Engineer: The target is a PqqD family protein from Bacillaceae, or possibly one domain of it: MDKYIRNEQYDVTTNFDNEWIILNTDRFTVTKINDIGGFCWTLLKQPQSVHTLTQAIKQEYVEVNESIEKDIHHFLSELLTLNLINYAS

The starting minibinder is: DVEISYSPFGTRYDLGGLYRRYAPLLSPEAHRRLRRAFRRAIRRARSVEEGAREFLREMERIIREDLRRRGQ

Backbone model:
């Protein structure tokens, strides 16, 4: 089971309003991360898997999309591509 | 124009449409200026929407100036 951890050396945020913003300067895209994404980002200070993130979200939020586990996987893949997280072992 | 994509974890604003159209024609200097303008516009703005508008204006100016200087 793959685990992921946040790469603390990269500054992802311009957190004026407690919002996380990801800039891609090659494609000129801006990603504004919402509450659920920020919740995951906070948890990623410690090693996390798709499973542990899914469970944490289900415990914290009342209604969760049926595809949440797949969506988390895609989100983590994007963060890996941007070097914002690394594999944790 | 700005292409907006929604996901369960946030919203992505794609500001690169005009850039992709002209990128093969742009000088190395223009590419550097665009990246610098992008970071500055987004980081100085009070919202992503405001920063996006400012960057799109800056991008148009940088592209137009680069093409004009090169006789295009």
């Amino acid at each position: 089971m793959d685990k992921y951890i946040r790469n603390e050396q990269y500054d992802v945020t311009t957190n004026f309003d407690n919002e996380w913003i990801i800039l891609n300067t090659d494609r000129f895209t801006v990603t504004k991360i919402n509450d659920i994404g920020g919740f995951c980002w906070t948890l990623l200070k410690q090693p996390q898997s798709v499973h542990t993130l899914t469970q944490a979200i289900k415990q914290e939020y009342v209604e969760v999309n049926e595809s949440i586990e797949k969506d988390i996987h895609h989100f983590l893949s994007e963060l890996l591509t941007l070097n914002l997280i690394n594999y944790a072992s | 124009d700005v292409e907006i994509s929604y996901s369960p974890f946030g919203t992505r604003y794609d500001l690169g449409g005009l850039y992709r159209r002209y990128a093969p024609l742009l000088s190395p200097e223009a590419h550097r200026r665009l990246r610098r303008a992008f970071r500055r516009a987004i980081r100085r703005a009070r919202s992503v929407e405001e920063g996006a508008r400012e960057f799109l204006r800056e991008m148009e100016r940088i592209i137009r100036e680069d093409l004009r200087r090169r006789g295009q």

Analyst: All structures and binding effects here are predicted by computation, not measured.

Engineer: What happens with serine in place of Asp14, tyrosine in place of Leu15 and alanine in place of Glu49 on the binder?

Analyst: Asp14 rests on target Thr29, Leu15 shares a backbone hydrogen bond with target Phe28, and Glu49 forms a salt bridge with target Lys32. This variant ranks worse, so the starting design remains the parent. Tyr15 adds contact with target Phe28 and Val30, but Ser14 only grazes the surface, the bridge disappears, and binder Val48 loses target Ile21 and Val30. No single swap can be blamed.

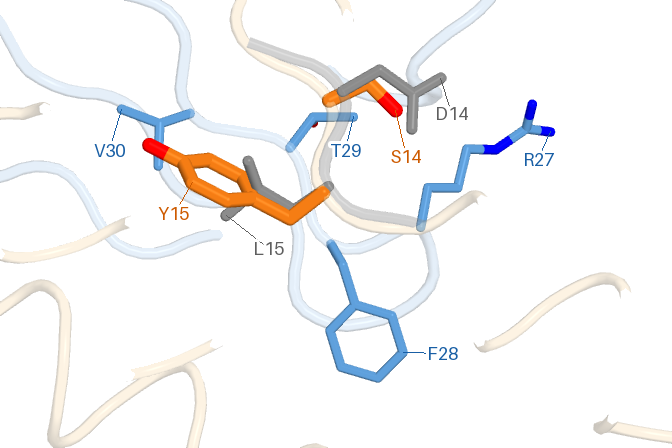
Tyrosine and serine in place of Leu15 and Asp14 near target Arg27 to Val30, with old side chains gray, new ones orange and target residues blue. Dashes in these pictures mark polar contacts in a single prediction; the text follows the consensus of the predictions, so the two can differ.

Engineer: How about methionine in place of Phe38, aspartate in place of Glu49 and alanine in place of Arg53?

Analyst: Phe38 covers target Leu23, Thr25 and Phe28 to Val30; Glu49 holds the salt bridge; Arg53 has no lasting partner. The ranking hardly moves, and the parent stays. Met38 covers less and the shorter Asp49 loses the bridge, while binder His31 and Met59 meet target Phe28. The bridge appears dispensable.

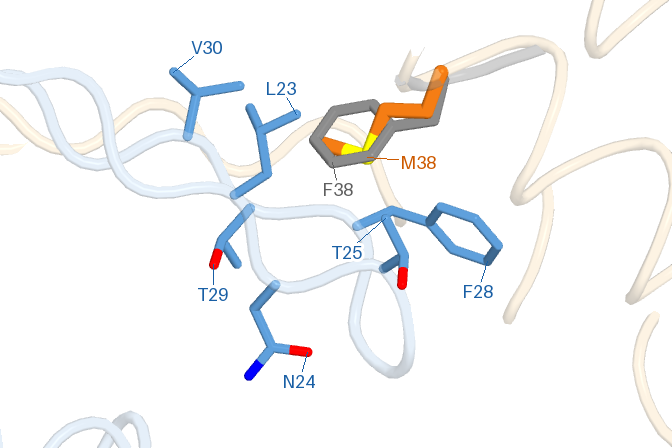
Methionine in place of Phe38 beside target Leu23, Thr25 and Phe28.

Engineer: And valine in place of Leu15 alone?

Analyst: Leu15 engages target Phe28 through its backbone. Predicted affinity is essentially unchanged, so we keep the parent. Val15 preserves that hydrogen bond, which needs no particular side chain, and also leans against Phe28.

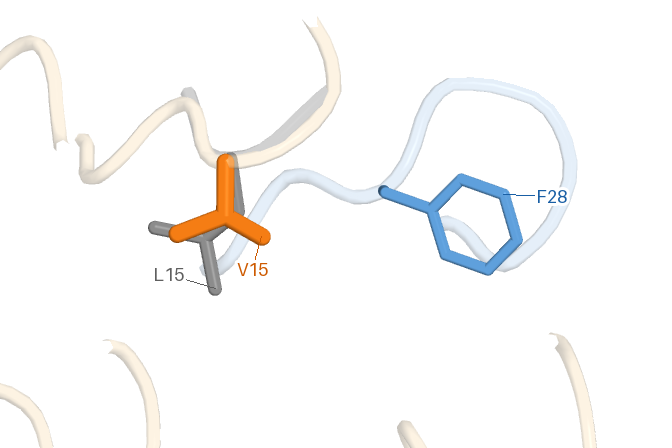
Valine in place of Leu15 beside target Phe28.

Engineer: What about arginine in place of Tyr6, glutamate in place of Pro8 and glycine in place of Ala45?

Analyst: Tyr6 is off the interface, Pro8 touches target Asp71 and hydrogen-bonds through its backbone to target Asn34, and Ala45 brushes target Phe16. The variant ranks level with the parent and is set aside. Glu8 keeps proline's contacts but puts a negative charge near Asp71, a repulsion apparently tolerated or offset.

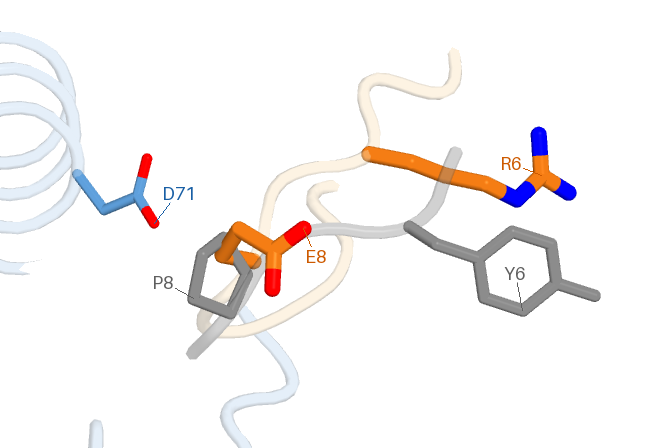
Glutamate and arginine in place of Pro8 and Tyr6, with target Asp71.

Engineer: Suppose we put phenylalanine in place of Tyr19, aspartate in place of Glu49 and leucine in place of Phe55?

Analyst: Tyr19 and Phe55 both touch target Phe28, and Glu49 pairs with target Lys32. The modelled interface holds steady, and the parent stands. Phe19 retains its contact, whereas Asp49 and Leu55 lose theirs. The other binder residues around Phe28 probably suffice.

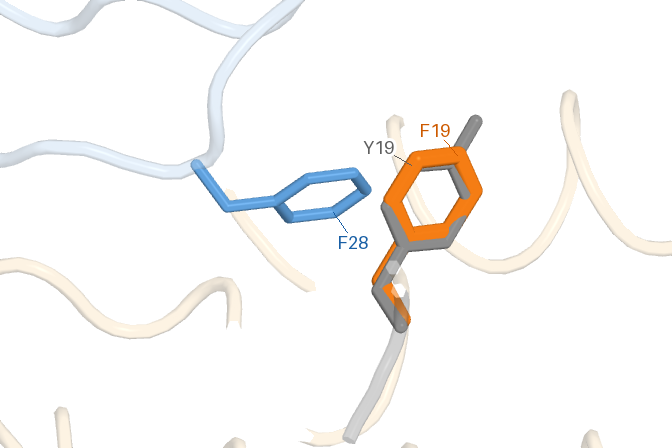
Phenylalanine in place of Tyr19 beside target Phe28.

Engineer: What does methionine in place of Phe38 do by itself?

Analyst: The ring spans the target patch from Leu23 to Val30. Replacing it leaves the ranking about the same, so the parent is retained. Met38 gives up target Leu23 and Val30 but keeps Thr25, Phe28 and Thr29. A long, flexible hydrophobic chain seems an adequate substitute.

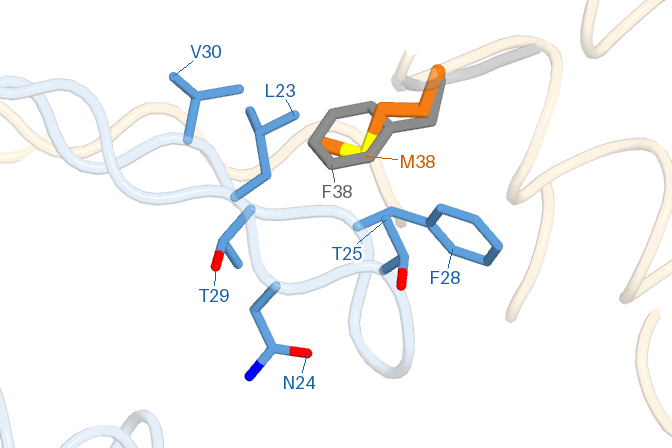
Methionine in place of Phe38 near target Thr25, Phe28 and Thr29.

Engineer: And phenylalanine in place of Tyr19, glutamine in place of Arg35 and tyrosine in place of Phe38?

Analyst: All three touch target Phe28, and Arg35 and Phe38 also reach target Thr25. No real change in affinity is expected, and the parent stays. Gln35 hydrogen-bonds to the target backbone at Thr25, and Tyr38 at Asn24 and Thr29. These bonds may merely replace ones made with water.

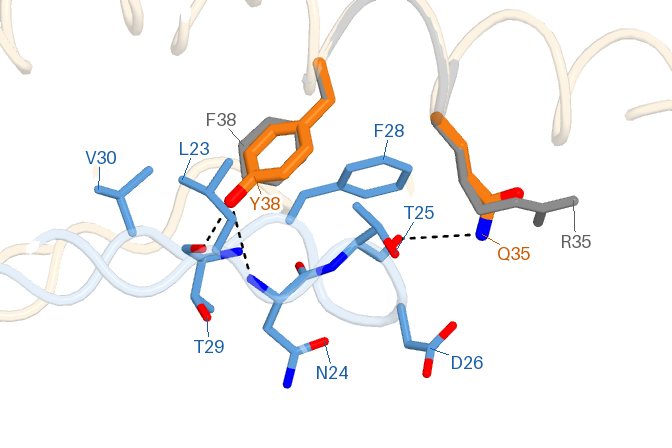
Tyrosine and glutamine in place of Phe38 and Arg35 near target Asn24, Thr25 and Thr29.

Engineer: What of leucine in place of Ser7, methionine in place of Phe38 and leucine in place of Gln72?

Analyst: Ser7 and Gln72 make no lasting contact, while Phe38 occupies the patch by target Phe28. This variant ranks better and becomes the parent. Leu7 lies against target Glu78, and binder Pro8 gains target His74 while losing its bond to Asn34. With Met38 neutral alone and Leu72 off the interface, Leu7 is the likeliest contributor, though it isn't isolated here.

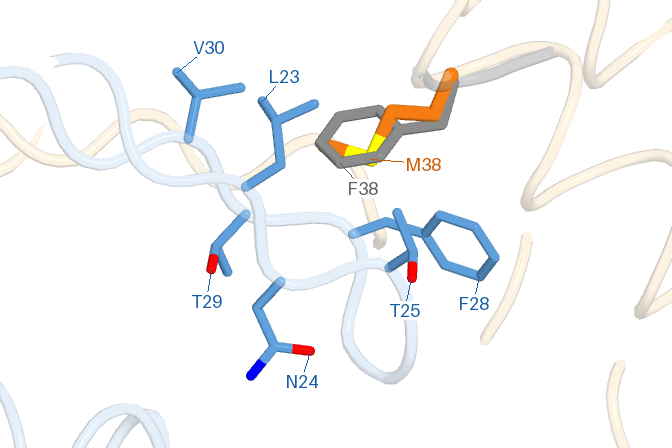
Methionine in place of Phe38 among target Thr25, Phe28 and Thr29.

Engineer: From there, what about alanine in place of Asp14?

Analyst: Asp14 lies against target Thr29. The two designs rank alike, so the parent continues. Ala14 only skims target Phe28 and Thr29, suggesting that the carboxylate adds little.

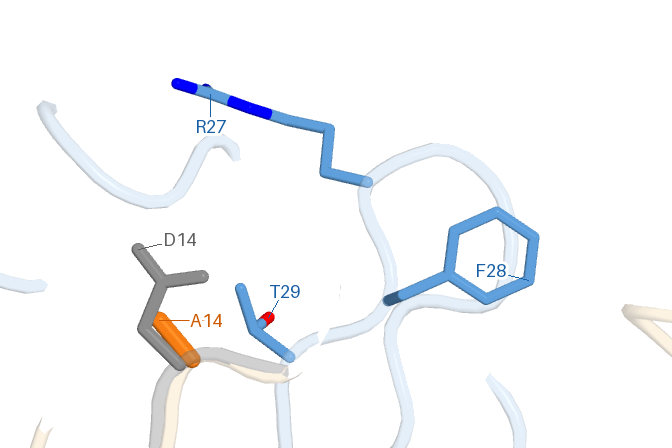
Alanine in place of Asp14 near target Arg27, Phe28 and Thr29.

Engineer: How about valine in place of Met38, methionine in place of Ser47 and leucine in place of Phe55?

Analyst: Met38 contacts target Thr25, Phe28 and Thr29, Ser47 has no regular partner, and Phe55 touches target Phe28. The modelled interface deteriorates sharply, and the swaps are dropped. Met47 gains a backbone bond to target Lys32, but Val38 trades both threonines for Leu23, and Leu55 loses Phe28. Leu55 was tolerated alongside Phe38, so short, helix-disfavoring valine is a suspect, perhaps compounded by shrinking both side chains together.

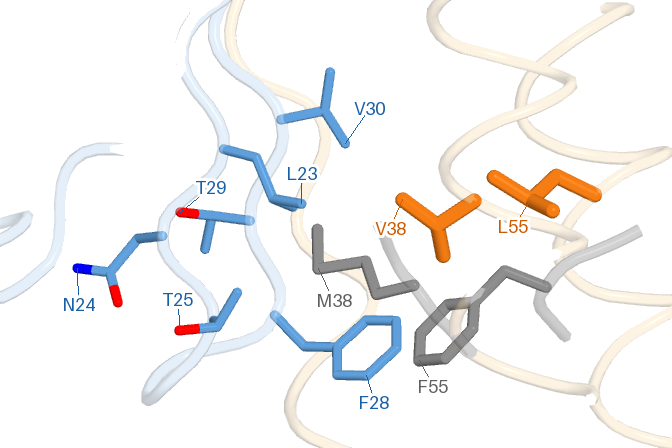
Valine and leucine in place of Met38 and Phe55 near target Leu23 and Phe28.

Engineer: And serine in place of Arg43?

Analyst: Arg43 doesn't consistently reach the target. Predicted binding stays much the same, and so does the parent. Ser43 makes no lasting contact either, which probably explains the indifference.

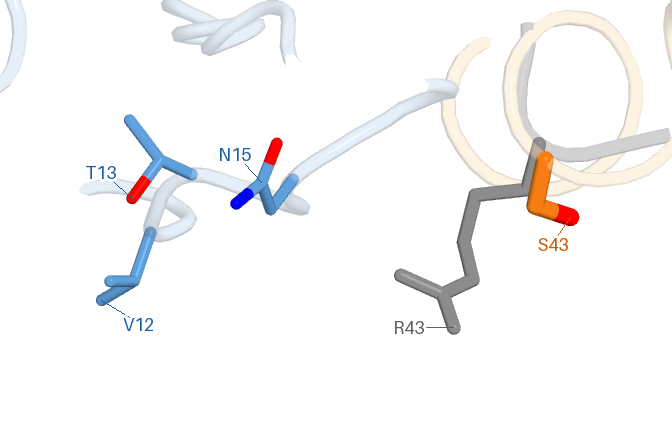
Serine in place of Arg43, with target Val12, Thr13 and Asn15.

Engineer: What does leucine in place of Pro8 do?

Analyst: Pro8 sits against Asp71 and His74 on a target helix. The swap is expected to enhance affinity and is carried forward. Leu8 keeps both contacts and adds a backbone hydrogen bond to target Glu78, plausibly through the NH that proline lacks. Binder Leu7 now reaches target Leu82 and binder Gly16 bonds to the target's Phe28 backbone, although binder Arg12 loses a salt bridge to Glu78. Glu8 brought no gain in the starting design, so leucine's hydrophobic bulk or the neighboring Leu7 may matter too.

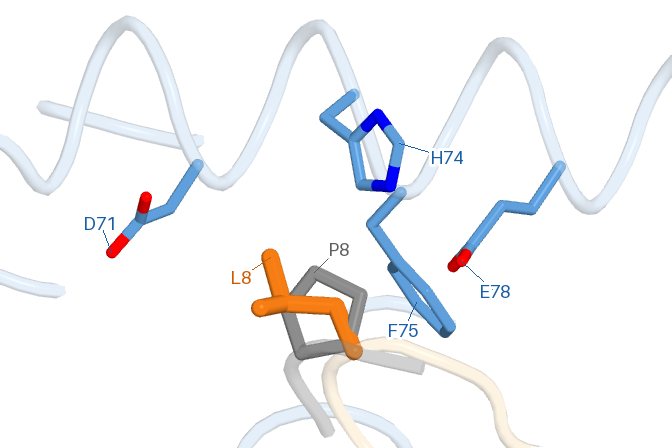
Leucine in place of Pro8 beside target Asp71, His74, Phe75 and Glu78.

Engineer: What about valine in place of Phe9, alanine in place of Gly16 and phenylalanine in place of Arg35?

Analyst: Phe9 nestles among target Ile36, Gly37, Ile72 and Phe75, with a backbone bond to Asn34. Gly16 bonds to target Phe28, and Arg35 touches target Thr25. The variant ranks far worse and is discarded. No reliable binding arrangement emerges. Valine may underfill the hydrophobic pocket, though the other swaps could contribute.

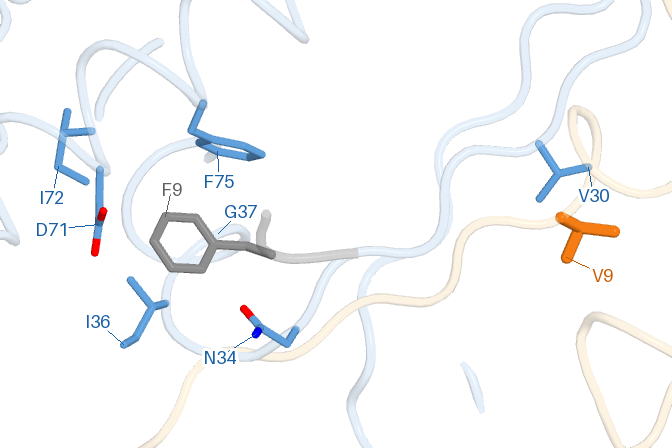
Valine in place of Phe9, overlaid on the parent's pose near target Ile36, Ile72 and Phe75.

Engineer: And valine in place of Leu8, leucine in place of Phe9 and aspartate in place of Phe55?

Analyst: Leu8 lies along the target helix, Phe9 fills the pocket, and Phe55 meets target Phe28. A large drop in affinity is predicted, so the parent stays. The binder's placement becomes too uncertain to read contacts. Losing the Phe9 ring or putting a charge into the hydrophobic cluster at position 55 could each be responsible.

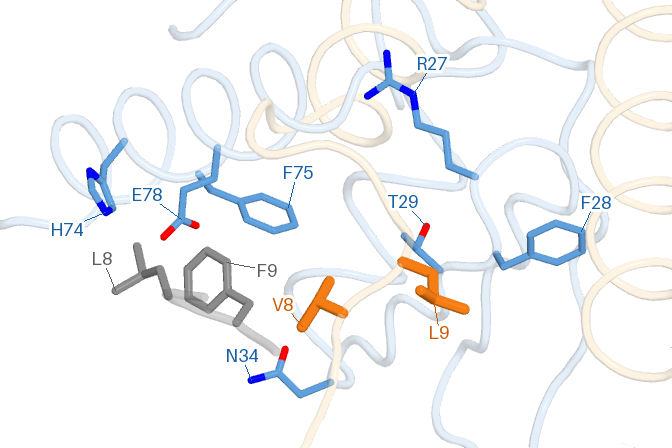
Leucine and valine in place of Phe9 and Leu8, overlaid on the parent's pose with target Asn34, His74, Phe75 and Glu78.

Engineer: What happens with asparagine in place of Phe9, phenylalanine in place of Arg43 and phenylalanine in place of Val48?

Analyst: Phe9 sits in its pocket, Arg43 grazes target Thr13, and Val48 contacts target Ile21, Val30 and Lys32. The modelled interface deteriorates badly, leaving the parent in place. The binder shifts: Phe43 finds target Val12, Thr14 and Leu23, Phe48 keeps only Val30, and polar Asn9 leaves the pocket. Binder Leu7 also loses its contacts. Phe9 looks like an anchor, though none of these variants changes it alone.

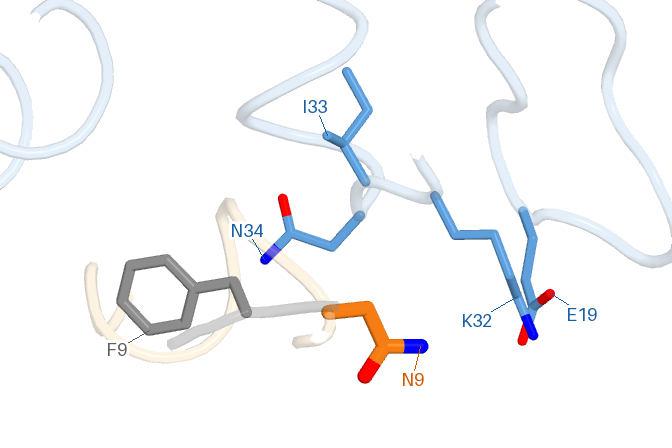
Asparagine in place of Phe9 near target Lys32, Ile33 and Asn34.

Engineer: What about serine in place of Leu7?

Analyst: Leu7 rests against target Glu78 and Leu82. This reversion is expected to reduce affinity greatly and is not kept. Ser7 scarcely reaches Glu78, and binder Leu8 loses target His74 and its bond to Glu78. This isolates Leu7, whose hydrophobic bulk probably steadies the adjoining loop against the target helix.

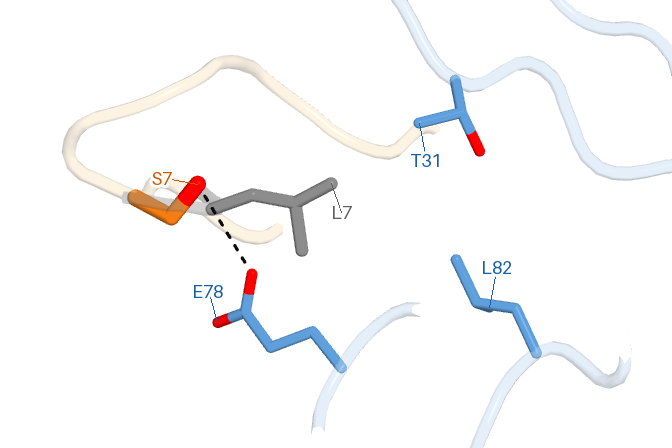
Serine in place of Leu7 near target Thr31, Glu78 and Leu82.

Engineer: And glycine in place of Arg12, serine in place of Asp14 and lysine in place of Ala45?

Analyst: Arg12 lies across target Thr29 and Leu82, Asp14 touches Thr29, and Ala45 has no persistent partner. The variant ranks far below the parent, which stays. No dependable complex is predicted. Glycine removes a long side chain and may loosen the binder strand that pairs with the target, but Ser14 also appeared in an earlier losing variant, so the cause is uncertain.

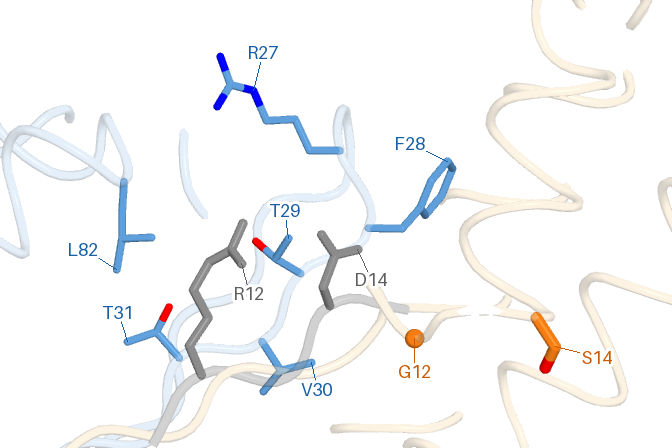
Glycine and serine in place of Arg12 and Asp14, overlaid on the parent's pose near target Thr29 and Leu82.

Engineer: Which design comes out best?

Analyst: The one carrying Leu7, Leu8, Met38 and Leu72. It ranks far better than the start, with a confidently predicted interface: DVEISYLLFGTRYDLGGLYRRYAPLLSPEAHRRLRRAMRRAIRRARSVEEGAREFLREMERIIREDLRRRGL

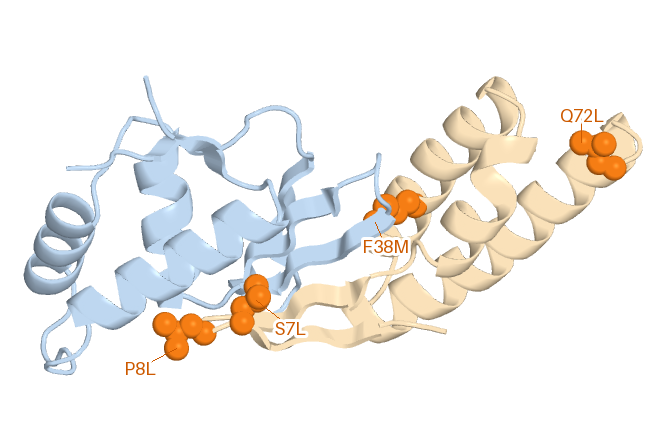
The final complex, with the target pale blue, the binder pale orange and side chains that differ from the start as orange spheres.

Engineer: So what does this target want from a binder?

Analyst: The predictions favor backbone pairing from binder residues 9 to 16 along target Asn34, Lys32, Val30 and Phe28, reinforced by hydrophobic side chains. They favor leucine at binder position 7 against target Glu78 and Leu82, leucine at 8 along the same helix, and probably phenylalanine at 9 in the pocket by target Ile36, Ile72 and Phe75. Around target Phe28, binder position 38 accepts methionine, phenylalanine or tyrosine, while binder Ile42 and Val48 cover target Val30.

Binder Asp14, Arg43 and the Glu49 salt bridge seem optional, and extra hydrogen bonds near target Thr25 show no predicted benefit. The clearest thing to avoid is serine at binder position 7. Less certainly, since they came with other swaps, avoid smaller or polar residues at 9, glycine at 12, valine at 38 and aspartate at 55.